# An arginine and its neighbours on an AraC family regulator

One arginine on the target did double duty in the starting model, hydrogen-bonding to a binder loop while a phenylalanine from the binder's fourth helix leaned against it. The target was an AraC family transcription regulator from Actinomycetes, and the binder a 69-residue miniprotein. All structures here were computer models, and all effects on binding were predicted from them, not measured.

Target: MAHTLRDLLDDRLRPGVSLDEAARLLHAHPTHLVRAFGAAFGIAPHQYLMARRVELARRLLLDGRTPTAVAAETGFYDQSHLTRHFKRILGVTPGRYARAAPVHRR

Starting binder: MIDEKFEELLRFYRENPGERIKSVVESEEGRRLLEEMRRAAVENPRKASSELFTMFVVFALALRRRRRR

A model of the two together, with the target as the first chain:
């Protein structure tokens, strides 16, 4: 159950998945889904989704995409929403992160 | 190499994620390692695998939320 929900979240990163929608799709009780996910992964499903969105955003920034484009492609509401979460986690804005990172192909 | 201790943390976490995430975020050593991971992610952004980076973000979110239960 928990791994199935993880896979669903991975598959639907941009639009996201509500708990009620996930429960319907997996034919499971919403409370059980959240509990099973927490036991298996140590965080709530929405936190996992955010983590995957931030990870994808990181990769797209390194590929040279603008923060505005990245926000749209990763399911953030807008650039400001992306920036708030990205800075909270990494300590720098998406723009600074892209500039601080070497742009050289490895 | 700095990513060797990060890979060790990944293996440690994967054995029992629900319990191990608490051990990491509640200890001073774990929080210090997370700060090292944060700095490494900014300074050498292409070195971490997607799985390793995702784990770092998971820990960062857990630290801020202090997983209520």
């Amino acid at each position: 159950m928990a791994h199935t929900l993880r896979d669903l979240l991975d598959d639907r990163l941009r639009p996201g998945v509500s708990l009620d929608e996930a429960a319907r799709l997996l034919h499971a009780h919403p409370t059980h889904l959240v509990r099973a996910f927490g036991a298996a992964f140590g965080i709530a499903p929405h936190q996992y989704l955010m983590a995957r969105r931030v990870e994808l955003a990181r990769r797209l920034l390194l590929d040279g995409r603008t923060p505005t484009a990245v926000a749209a492609e990763t399911g953030f509401y807008d650039q400001s929403h992306l920036t708030r979460h990205f800075k909270r986690i990494l300590g720098v804005t998406p723009g600074r992160y892209a500039r601080a990172a070497p742009v050289h192909r490895r | 190499m700095i990513d060797e201790k990060f890979e060790e943390l990944l293996r440690f976490y994967r054995e029992n994620p629900g319990e191990r995430i608490k051990s990491v975020v509640e200890s001073e050593e774990g929080r210090r390692l997370l700060e090292e991971m944060r700095r490494a992610a900014v300074e050498n952004p292409r070195k971490a695998s997607s799985e390793l980076f995702t784990m770092f973000v998971v820990f960062a979110l857990a630290l801020r939320r202090r997983r209520r239960r």

That arginine was the target's R58. Each round made several replacements in the incumbent, the best binder so far.

## The fourth helix and its flanks

Round 1 tried R46V/S50W/F53K, and predicted binding dropped sharply. Originally, the binder's R46 held the target's L62, S50 hydrogen-bonded to the target's E55, and F53 lay across the target's V54, E55, R58 and L90. The variant could not be placed reliably, so its contacts offered no explanation.

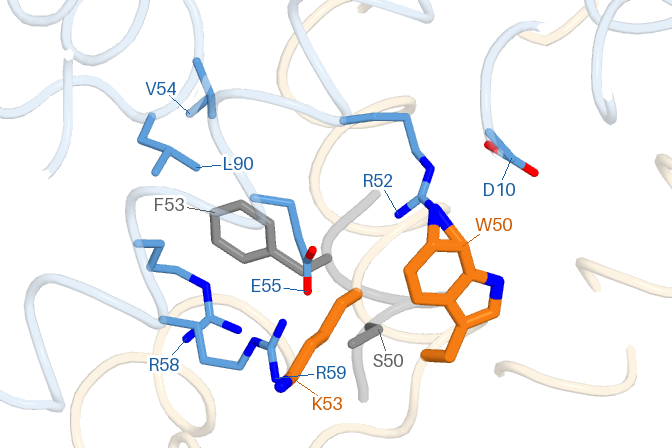
F53K and S50W near the target's V54, E55, R58 and L90, with old side chains gray, new ones orange and target residues blue. Here and below, any dashes link polar atoms that lie close in one sampled model; only those that persist from model to model count as bonds in the text.

The A41I/V57A variant of round 2 was a stronger predicted binder and became the incumbent. Position 41 still only grazed the target, while the smaller A57 kept the target's A51 and I89 but let go of V54. Alanine may have let the helix settle differently, since the binder's A48 and S49 gained backbone hydrogen bonds to the target's R58.

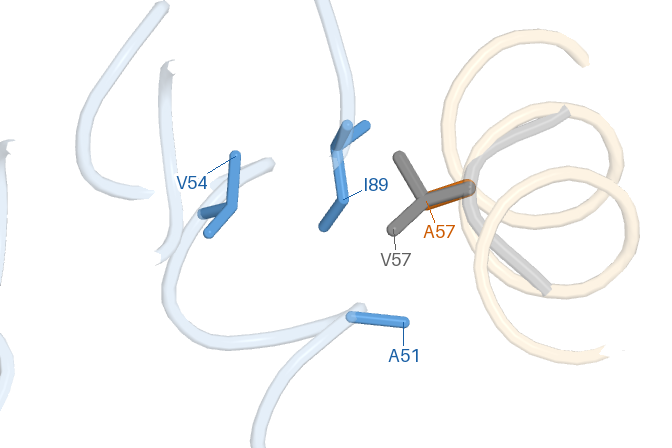
V57A beside the target's A51, V54 and I89.

With S50E/A60S in round 3, the modelled interaction was undermined. The binder's E50 traded serine's hydrogen bonds to the target's E55 and R59 for a salt bridge to R52, at the price of sitting near the negative E55. Polar S60 largely lost alanine's contact with the target's I89. Either could have contributed.

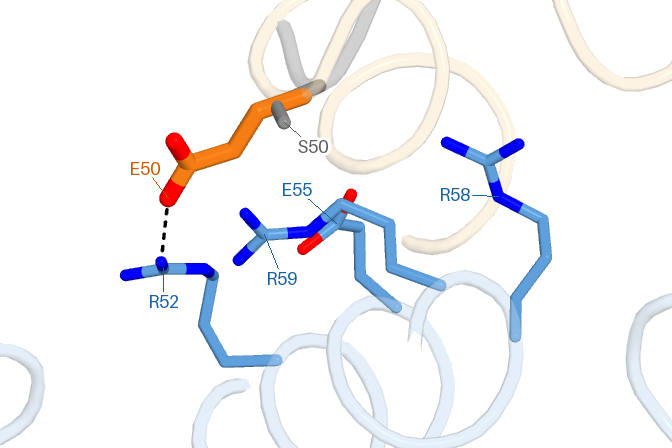
S50E among the target's R52, E55, R58 and R59.

## The loop before the fourth helix

Round 4's V42I/A48Y/V58S left the predicted interaction about where it was, and the incumbent stayed. The binder's I42 kept the target's V92 but lost L90, Y48 gave up the backbone bond to the target's R58, and S58 drew away from the target's I43. Those contacts seemed dispensable in this combination.

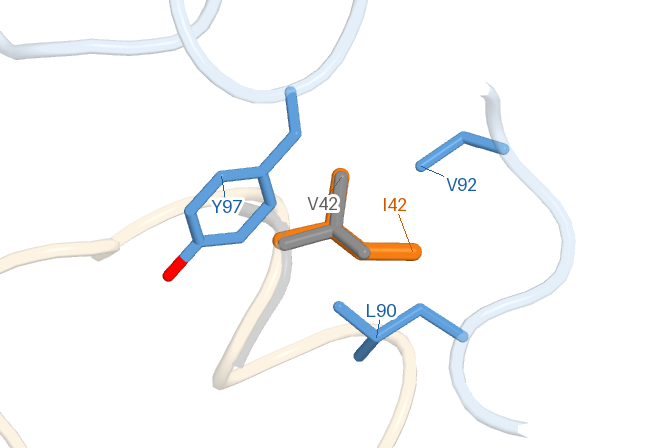
V42I near the target's L90, V92 and Y97.

When P45I/K47L/A48H was made in round 5, predicted recognition deteriorated badly. The binder's P45 had nestled against the target's L62, Y97 and A101, with a backbone bond to R58. Isoleucine kept the packing, but the loop's bonds to that arginine from positions 45, 48 and 49 gave way to one from L47. Proline's rigidity may have been holding the loop in shape.

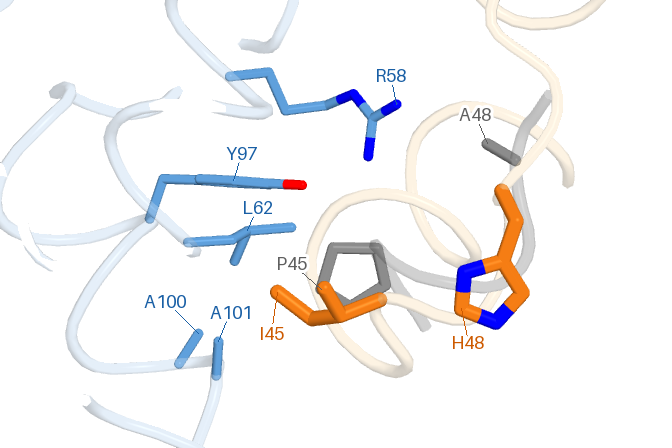
P45I and A48H with the target's R58, L62, Y97, A100 and A101.

Round 6 tried P45Y/A48I/F56Y, and binding fell in the model. The binder's Y45 had no lasting contact, and I48 only brushed the target's R58. Y56 added a hydrogen bond to the backbone of the target's I89, apparently too little to offset the loosened loop.

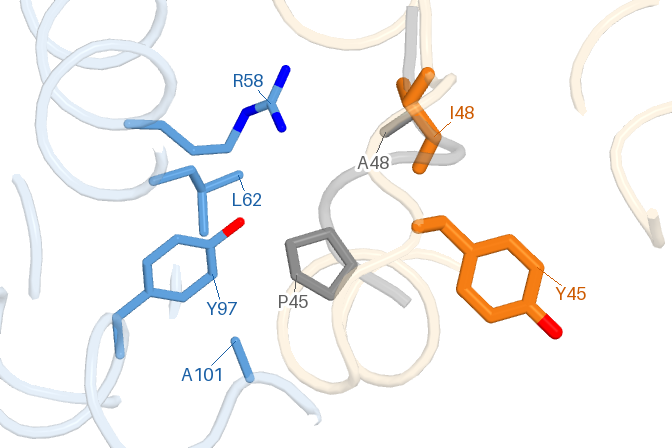
P45Y and A48I with the target's R58, L62, Y97 and A101.

## Across the binding face

Round 7's I21V/S50E/R65N variant was predicted to bind more strongly and took over as incumbent. The binder's V21 still touched the target's G42, N65 preserved a hydrogen bond to the target's Q47, and E50 again paired with the target's R52. Because S50E had also appeared in a losing round, the salt bridge alone could not account for the gain.

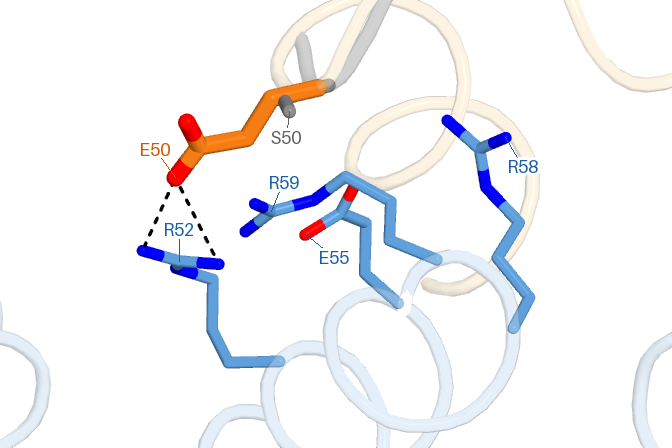
S50E with the target's R52, E55, R58 and R59.

Due to P17F/R46Y, round 8's predicted interaction weakened. The binder's F17 met the target's F41 as proline had, and Y46 kept arginine's hold on the target's L62 while adding A101. These contacts did not explain the decline, though elsewhere the binder's F56 slipped off the target's L90, and its L61 off A51.

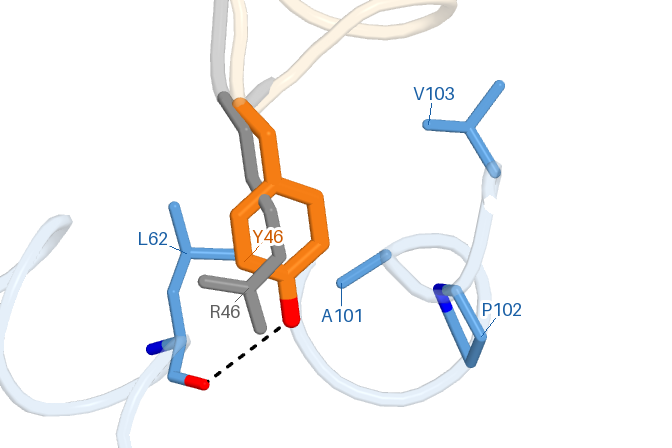
R46Y beside the target's L62, A101, P102 and V103.

In round 9, R20A/A48P/F56Y strengthened the modelled interaction and was carried forward. Position 20 had no lasting contact either way. The binder's P48 surrendered the backbone bond to the target's R58, but P45 gained one to Y97, perhaps because a second proline stiffened the loop. Y56 kept phenylalanine's packing on the target's I89 and L90, and its hydroxyl offered a hydrogen bond to the I89 backbone.

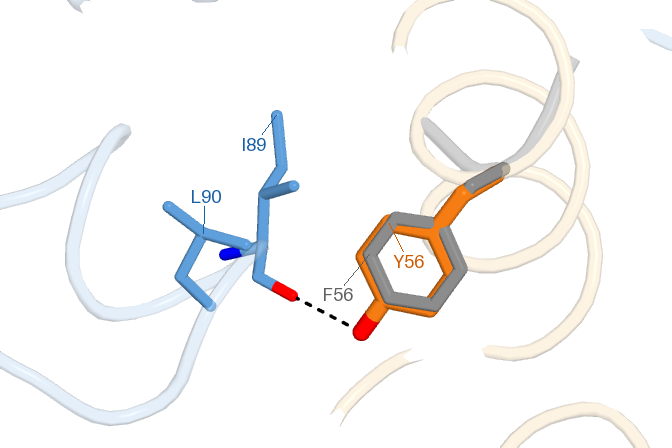
F56Y against the target's I89 and L90.

With F12E/T54L/R64Q in round 10, predicted recognition continued much as before, so the incumbent remained. The binder's position 12 stayed off the interface, and L54 added the target's A51 to its contact with R52. Q64 replaced a like-charge pairing with hydrogen bonds to the target's R88. Possibly offsetting this, the binder's P45 lost the target's L62.

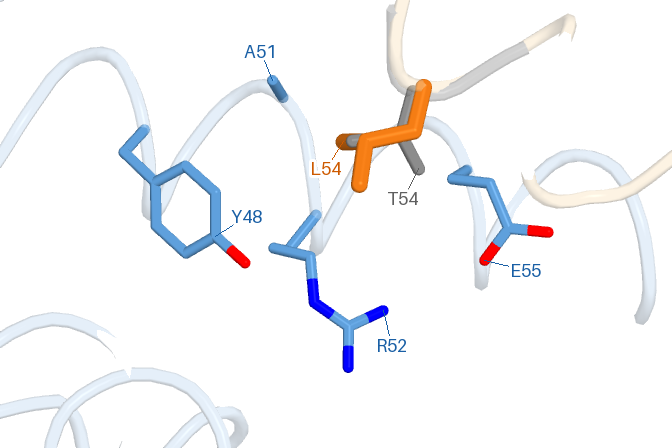
T54L near the target's Y48, A51, R52 and E55.

Round 11 tried P45D/A57N/A62L, and computed binding dropped steeply. The binder's N57 bonded to the backbone of the target's A51, and L62 reached the target's I43. But D45 lost everything proline had held, and neighbouring R46 released the target's L62. A charged side chain probably suited that greasy patch poorly.

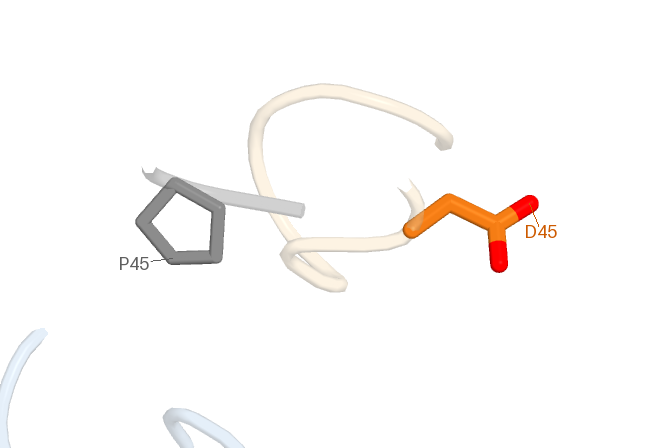
P45D, with the old binder laid onto the new pose and no target residue close enough to draw.

## The fourth helix, from E55 to I89 on the target

The V21I/E50S/Y56F variant of round 12 was a weaker predicted binder than the incumbent. The binder's I21 touched the target's F41 instead of G42, and S50 swapped the salt bridge for hydrogen bonds to the target's E55 and R59. F56 still packed but, lacking a hydroxyl, lost the bond to the target's I89, one plausible cost.

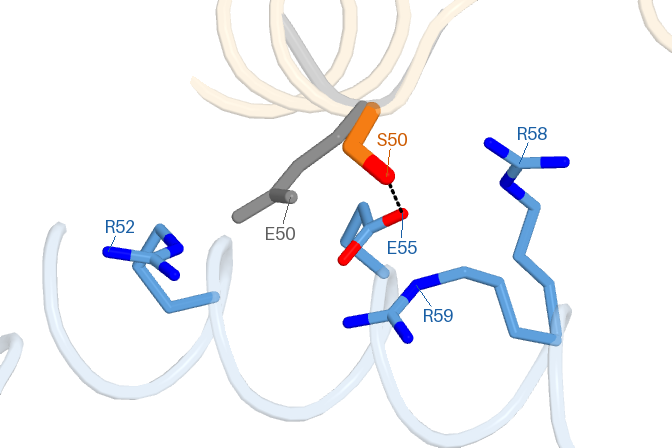
E50S among the target's R52, E55, R58 and R59.

Round 13's I41L/Y56R/L61M undermined the modelled interaction. The binder's L41 gained contact with the target's L90, while M61 exchanged the target's A51 and I89 for M50. R56 kept the backbone bond to the target's I89 but not tyrosine's packing, suggesting that the bond alone was insufficient.

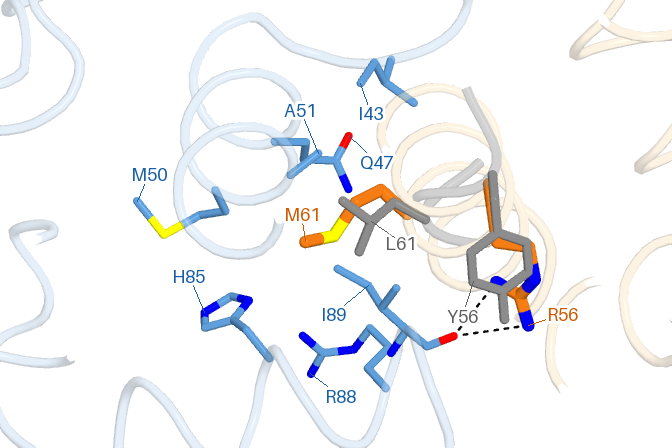
L61M and Y56R with the target's Q47, M50, A51, R88 and I89.

In round 14, G18L/F53R greatly weakened the predicted interaction. The binder's G18 had made a backbone-to-backbone bond with the target's A40, a close approach that leucine may have obstructed. R53 formed a salt bridge with the target's E55, but sat near the positive R58 and abandoned V54 and L90.

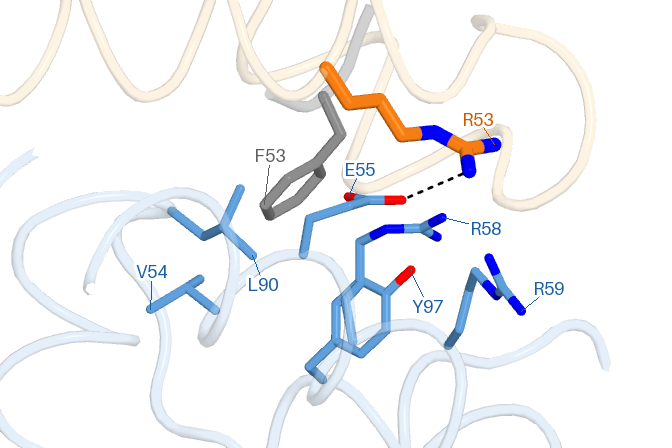
F53R with the target's V54, E55, R58 and L90.

When E50S/N65A was made in round 15, predicted recognition was essentially unaltered, and the incumbent stood. The binder's S50 again bonded to the target's E55 and R59, while A65 lost the bond to Q47. Serine thus looked a fair substitute for glutamate, pointing to positions 21 or 56 for round 12's decline.

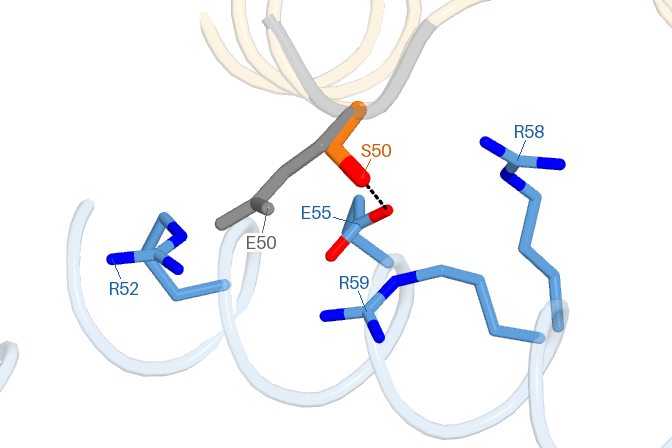
E50S with the target's R52, E55, R58 and R59.

Round 16 tried T54D/Y56M, and modelled binding fell. The binder's D54 gained a salt bridge to the target's R52 but put another negative charge near E55. M56 packed on the target's I89 and L90 without tyrosine's hydrogen bond, and the binder's V42 lost the target's V92.

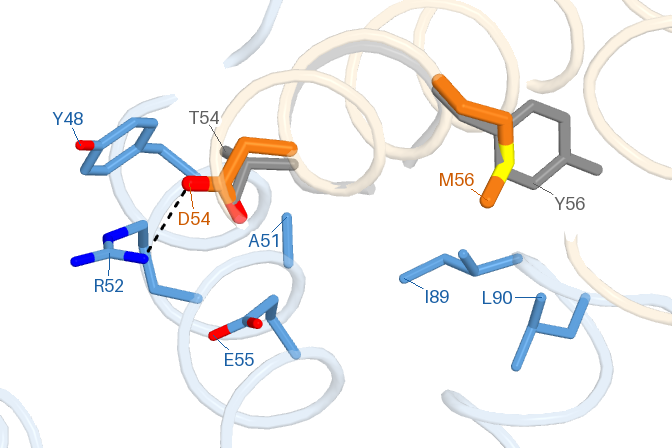
T54D and Y56M near the target's R52, E55, I89 and L90.

Round 17's R46Y/F53E/N65H variant was a far weaker predicted binder, and its pose shifted. The binder's Y46 lost arginine's backbone bonds to the target's L62 and P102, and H65 barely reached Q47. E53 paired with the target's R58 but sat near E55 and, like R53 before it, left V54 and L90. Either charge at position 53 seemed to meet a like charge while forfeiting hydrophobic packing.

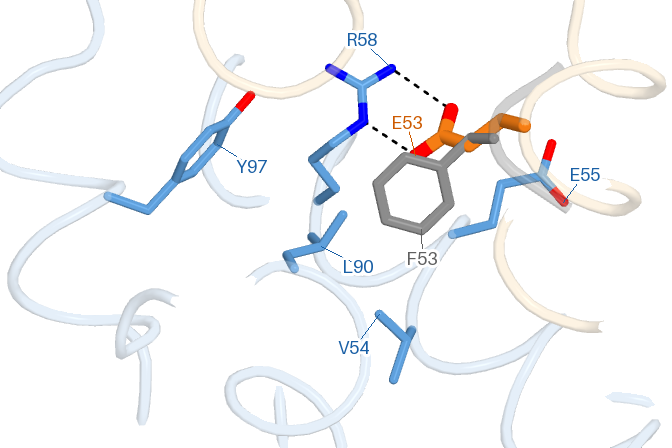
F53E with the target's V54, E55, R58, L90 and Y97.

## The whole interface

The best design came from round 9 and carried R20A/I21V/A41I/A48P/S50E/F56Y/V57A/R65N. It was predicted to bind far better than the start, with a confidently modelled interface.

Final binder: MIDEKFEELLRFYRENPGEAVKSVVESEEGRRLLEEMRRAIVENPRKPSEELFTMYAVFALALRNRRRR

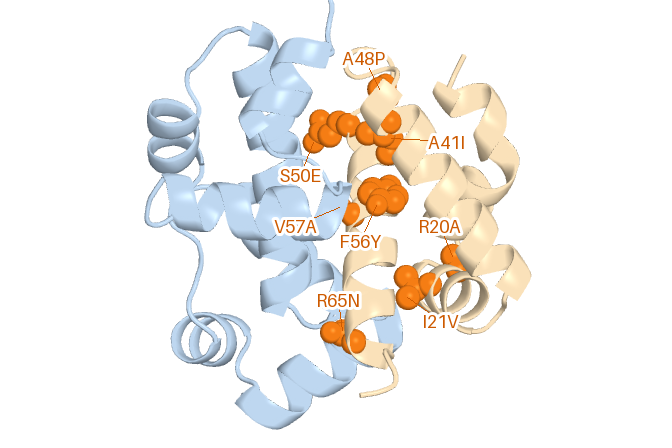
The final complex, with the target pale blue, the binder pale orange and side chains that differ from the start as orange spheres.

No replacement was tested alone, so these preferences are inferences. The predictions favored three binder anchors: phenylalanine at 53 across the target's V54, E55, R58 and L90; proline at 45 against the target's L62 and Y97; and tyrosine at 56, both packing on and hydrogen-bonding to the target's I89. Around them, they favored arginine at binder position 46, small residues at 18 and 57, and leucine at 61.

Binder position 50 tolerated serine or glutamate, and 48, 58, 64 and 65 appeared flexible. The predictions argued against replacing P45, adding bulk at 18, or giving up hydrophobic packing at 53 or 56 for a charged side chain, even one that found a partner.